Target, a thioesterase domain-containing protein from Pseudomonadota: MNERLHKLQSSPYVSRMGVRFDDHGDELTAILPYDEWLIGNPLIPALHGGAIGAFMEITASAGLLAFTELAALPKPIDVAVDYLRPGKPQDVYARASITRQGSRVANVRVDAWQERRASPIASLHGHFLIKPIKSGD

Starting nanobody: QVQLVESGGGLVRTGGSLRLSCAASGSISSFYIVKWYRQAPGLQREWIATIFSNGSPYYASSVEGRFTGSRENEETVYLYLNNLEPEDTAVYYCEVIDYDGSVLYWGQGTQVTVSS

The structures and binding outcomes below were all computed rather than measured.

## Step 1: Phe52Leu

Phe52Leu appeared to improve predicted binding. In the binder's CDR2, Phe52 had rested against target Arg20 and Asp22, whereas leucine touched only Asp22. Binder Tyr99 gained a hydrogen bond to the target's Asp26 backbone, while binder Tyr37 and Glu95 lost theirs to target Asp91 and Tyr93. Glu95 also no longer sat close to the like-charged Asp91, so reduced repulsion may have helped. Leu52 entered the template.

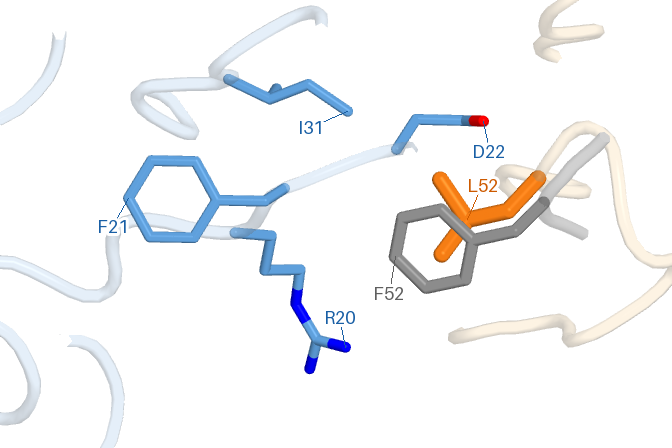
Phe52Leu with the old side chain gray, the new one orange, and target Arg20, Phe21, Asp22 and Ile31 blue. The close-ups each come from a single predicted structure, whose polar contacts are dashed; a bond that most other predictions lack is treated as absent in the text.

## Step 2: Asp100Glu

Asp100Glu was expected to leave binding about as it was. Either acid at this CDR3 position only grazed target Arg95 and Arg117, so the extra methylene apparently offered nothing. The template kept Asp100.

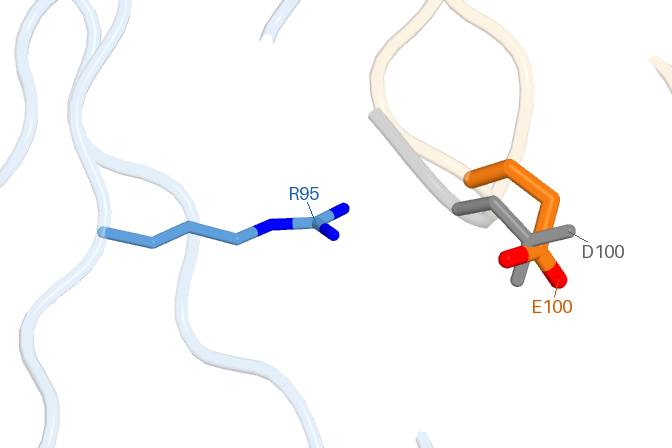
Asp100Glu beside target Arg95.

## Step 3: Ser53Asn

With Ser53Asn, the binder was predicted to bind less tightly. This CDR2 serine had hydrogen-bonded to target Asp22 through both backbone and side chain. Asparagine kept the backbone bond, but its amide bonded to target His24 instead, and binder Tyr32 and Ile33 stopped packing against Asp22. The short hydroxyl probably fitted that carboxylate better, and Ser53 stayed.

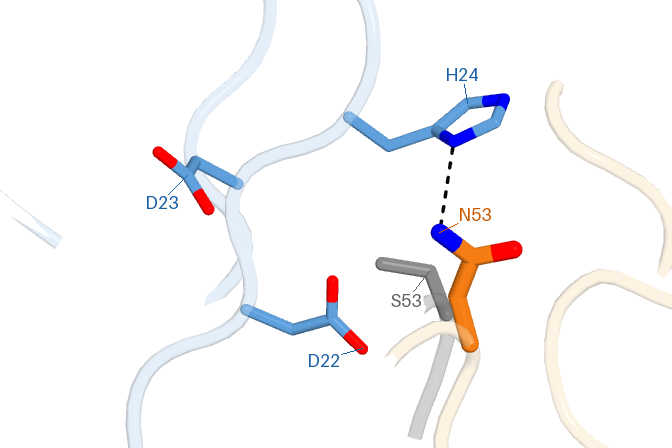
Ser53Asn with target Asp22, Asp23 and His24.

## Step 4: Ile33Tyr

Predicted affinity after Ile33Tyr turned out far lower. In CDR1, Ile33 had nestled against target Asp22 and Ile31. The mutant could not be placed reliably on the target, so crowding by the larger ring is only a guess. Ile33 was retained.

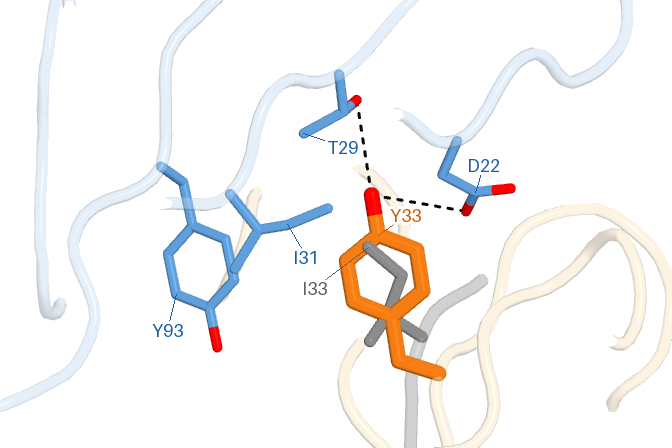
Ile33Tyr with target Asp22, Thr29, Ile31 and Tyr93.

## Step 5: Gly101Met

With Gly101Met swapped in, the modelled binder ended up binding much like the template. The CDR3 glycine's backbone hydrogen bond to target Trp113 gave way to packing against Tyr93 and Trp113 and a backbone bond with Arg117. Elsewhere, binder Tyr58 gained a bond to target Asp91, while binder Tyr32 lost contacts with target Asp22 and Thr29. Gains and losses seemed to cancel, and methionine was not kept.

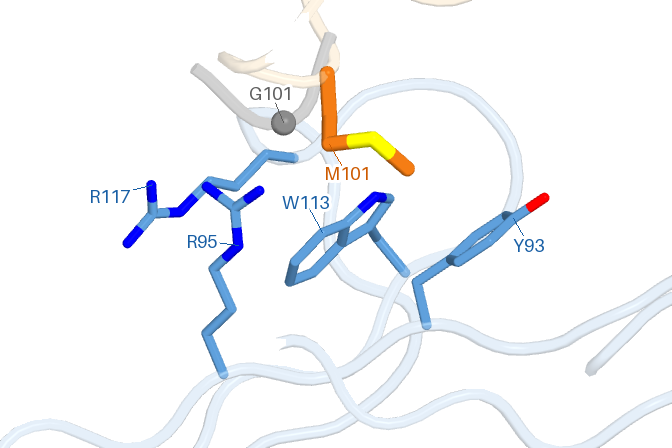
Gly101Met with target Tyr93, Arg95, Trp113 and Arg117.

## Step 6: Ile33Asn

Ile33Asn left the nanobody a far weaker binder in the prediction, again without a trustworthy pose. Asparagine is close to isoleucine in size, so bulk alone could not explain both results. Packing against target Asp22 and Ile31 more likely called for a compact, nonpolar side chain. Isoleucine stayed.

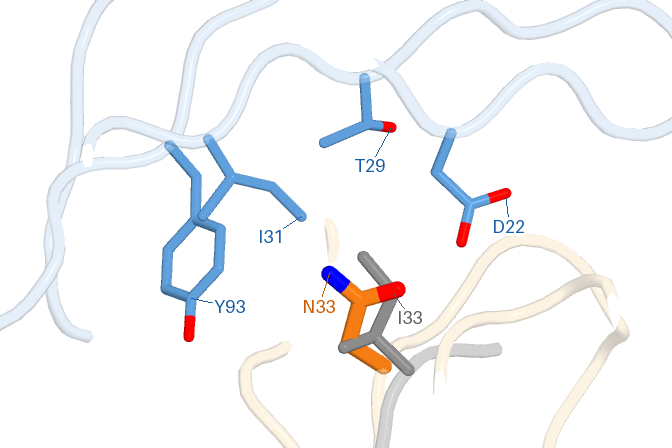
Ile33Asn laid onto the template's pose, with target Asp22, Thr29, Ile31 and Tyr93.

## Step 7: Gly101Asp

Gly101Asp appeared to improve binding in the model. The backbone bond to target Trp113 disappeared, and aspartate found no lasting partner, so its own contacts did not explain the gain. The pose shifted, however: binder Ser30 gained a backbone hydrogen bond to target His24, and binder Phe31 settled against His24 and Gly25, while binder Tyr32 lost contacts with target Asp22 and His24. The benefit may have come from this reseating. Asp101 joined Leu52 in the template.

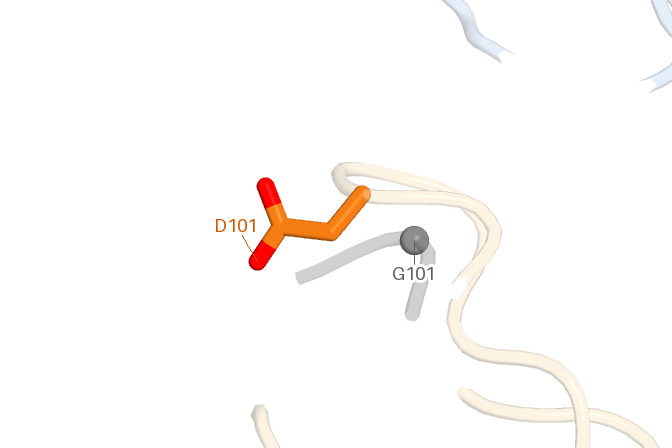
Gly101Asp with the old binder laid onto the new pose and no target residue near enough to draw.

## Step 8: Tyr99Asn

Tyr99Asn was expected to weaken binding greatly. In the shifted template, this CDR3 tyrosine hydrogen-bonded to target Asp22 and lay across Asp22, Thr29 and Tyr93. With asparagine, no dependable complex emerged, plausibly because a short amide could not span those strand residues as the ring had. Tyr99 stayed.

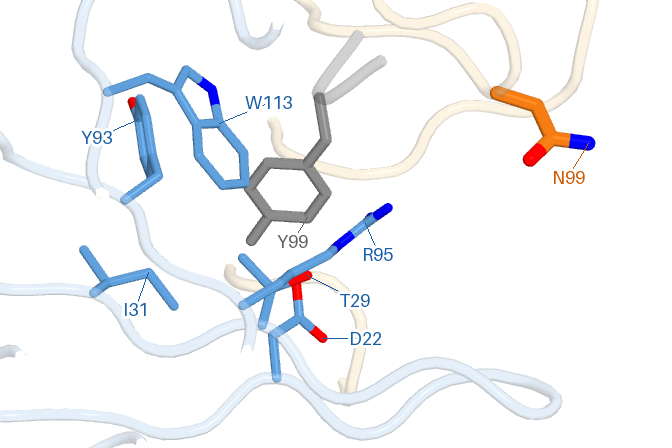
Tyr99Asn laid onto the template's pose, with target residues including Asp22, Thr29, Tyr93 and Trp113.

## Step 9: Asn54Asp

With Asn54Asp, the modelled binder appeared to bind far less tightly. Asn54 in CDR2 had hydrogen-bonded to the target's Phe21 backbone and to Asp23. Aspartate, which lacks the amide's donor group, lost both bonds. The backbone bond to target Asp22 survived, but two negative charges now sat close together, probably compounding the loss. The mutation was dropped.

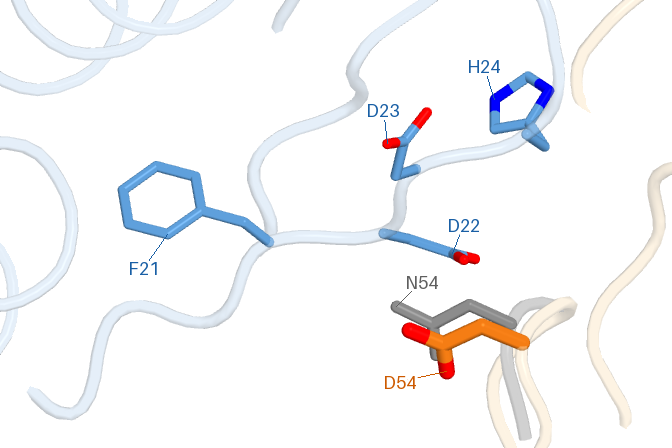
Asn54Asp with target Phe21, Asp22, Asp23 and His24.

## Step 10: Pro57Tyr

Computed affinity after Pro57Tyr turned out lower. The backbone of this CDR2 proline had hydrogen-bonded to target Arg20, which tyrosine merely brushed. Proline's rigidity may have held its carbonyl in position, and the template kept it.

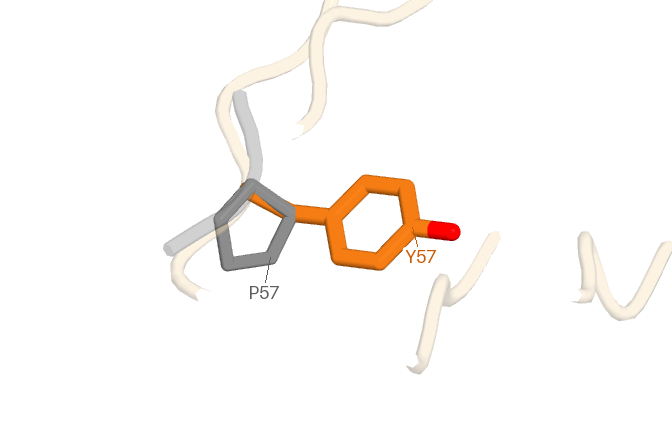
Pro57Tyr, with no target residue close enough to draw.

## Step 11: Lys35Gly

Swapping in Lys35Gly gave a far weaker predicted binder. Lys35 in CDR1 had formed a salt bridge with target Asp91. With glycine, the nanobody took a different pose in which that position hardly reached target Tyr13. The charge pair probably helped anchor the binder, though glycine might also have loosened its fold. Lys35 remained.

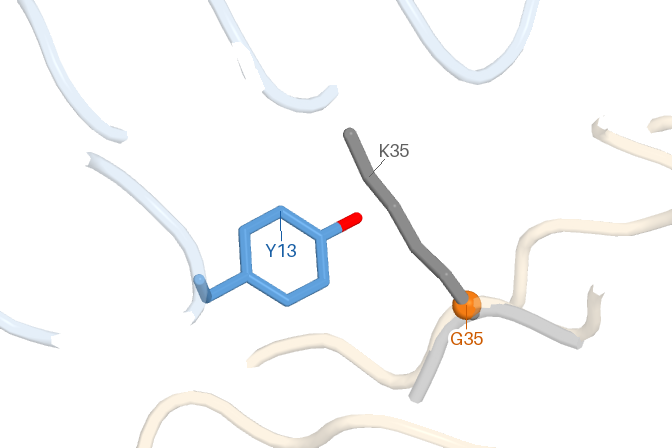
Lys35Gly near target Tyr13, with the old binder laid onto the new pose.

## Step 12: Phe31Tyr

Phe31Tyr left the nanobody about as good a binder in the prediction. Both rings at this CDR1 position leaned on target His24 and Gly25, although tyrosine lost the contact with Glu27. The added hydroxyl gained no hydrogen bond to the target, and Phe31 stayed.

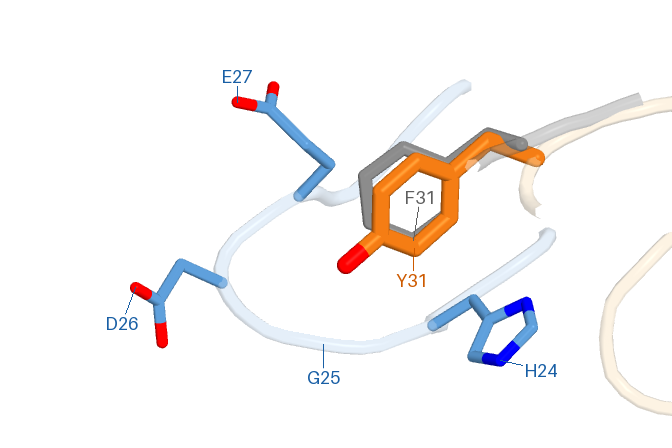
Phe31Tyr with target His24, Gly25, Asp26 and Glu27.

## Step 13: Ser102Gly

Ser102Gly appeared to improve computed binding. The CDR3 serine had touched target Arg116 and bonded through its hydroxyl to the Glu115 backbone. Glycine instead paired backbone to backbone with Glu115, while binder Tyr99 and Asp100 gained backbone hydrogen bonds to target Trp113 and Arg117, respectively. Glycine's flexibility probably let CDR3 lie closer along this stretch. Gly102 was carried into the template.

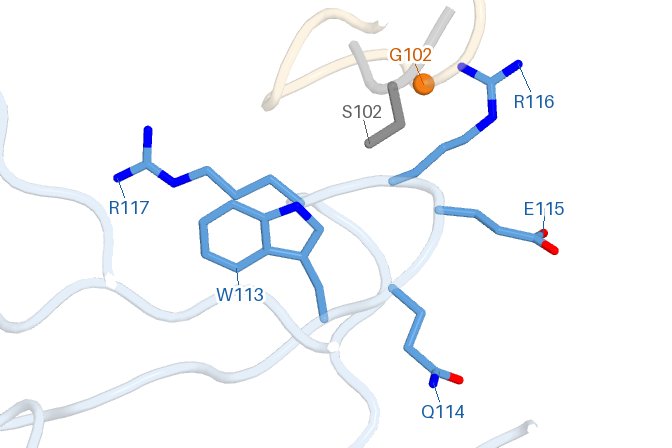
Ser102Gly alongside target Trp113 through Arg117.

## Step 14: Ile33Glu

Ile33Glu was expected to weaken binding sharply. Ile33 by now rested against target Tyr93. Glutamate appeared in a different pose, hydrogen-bonding to target Asn107 and touching His127. The original site presumably could not accommodate a charge in place of nonpolar packing, consistent with the earlier substitutions here. Ile33 stayed.

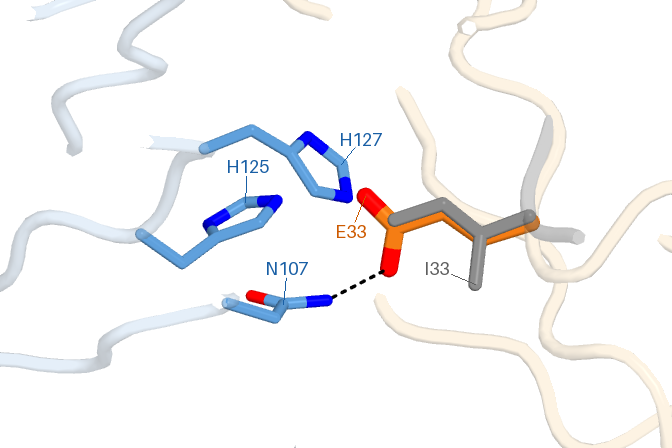
Ile33Glu with target Asn107, His125 and His127, and the old binder laid onto the new pose.

## Step 15: Tyr58Thr

With Tyr58Thr, the binder was predicted to bind far less tightly. This CDR2 tyrosine had lain against target Arg20 and Pro33 and hydrogen-bonded to Asp91. Threonine reached only Arg20, bonding to it, as binder Ser56 now did too. CDR3 also lost its backbone pairing with target Glu115 and Arg117, suggesting that tyrosine's reach had steadied the wider interface. Tyr58 was kept.

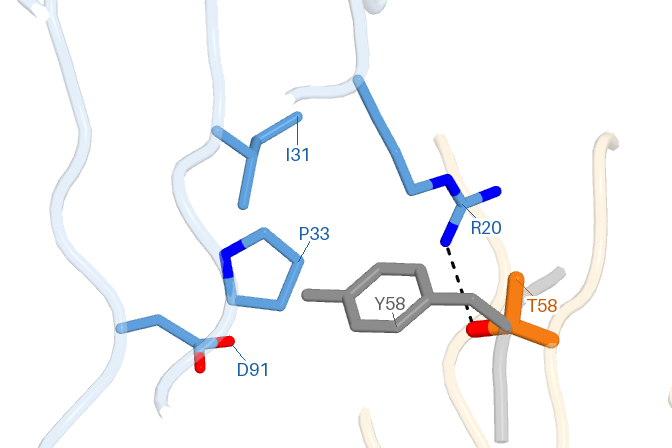
Tyr58Thr with target Arg20, Ile31, Pro33 and Asp91.

## The final design and what the target wants

The best design combined Phe52Leu, Gly101Asp and Ser102Gly, and was predicted to bind far better than the starting nanobody.

Final sequence: QVQLVESGGGLVRTGGSLRLSCAASGSISSFYIVKWYRQAPGLQREWIATILSNGSPYYASSVEGRFTGSRENEETVYLYLNNLEPEDTAVYYCEVIDYDDGVLYWGQGTQVTVSS

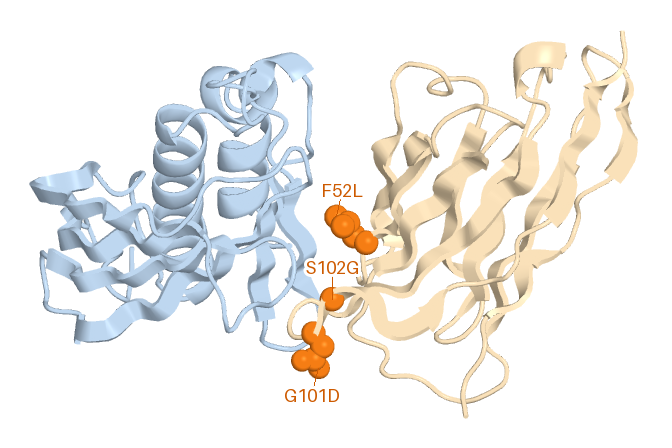
The final complex, with the target pale blue, the binder pale orange and the side chains that differ from the start as orange spheres.

The predictions favored a binder that covered the target's strands and met their acids with suitable partners. Binder Ser53 and Asn54 supplied a small hydroxyl and a neutral amide for target Asp22 and Asp23, while binder Lys35 supplied a positive charge for target Asp91. Tyrosines at binder positions 58 and 99 combined broad packing with hydrogen bonds to target Asp91 and Asp22. Around that core, the models preferred compact, nonpolar Ile33 and Leu52, rigid Pro57, Asp101 despite its lack of steady contact, and flexible Gly102 for backbone pairing with the target loop at Glu115 to Arg117.

Conservative swaps at binder positions 31 and 100 made little predicted difference. The models argued against polar or charged replacements at 33, a longer side chain at 53, an acid at 54, tyrosine at 57, and shortening Lys35, Tyr58 or Tyr99.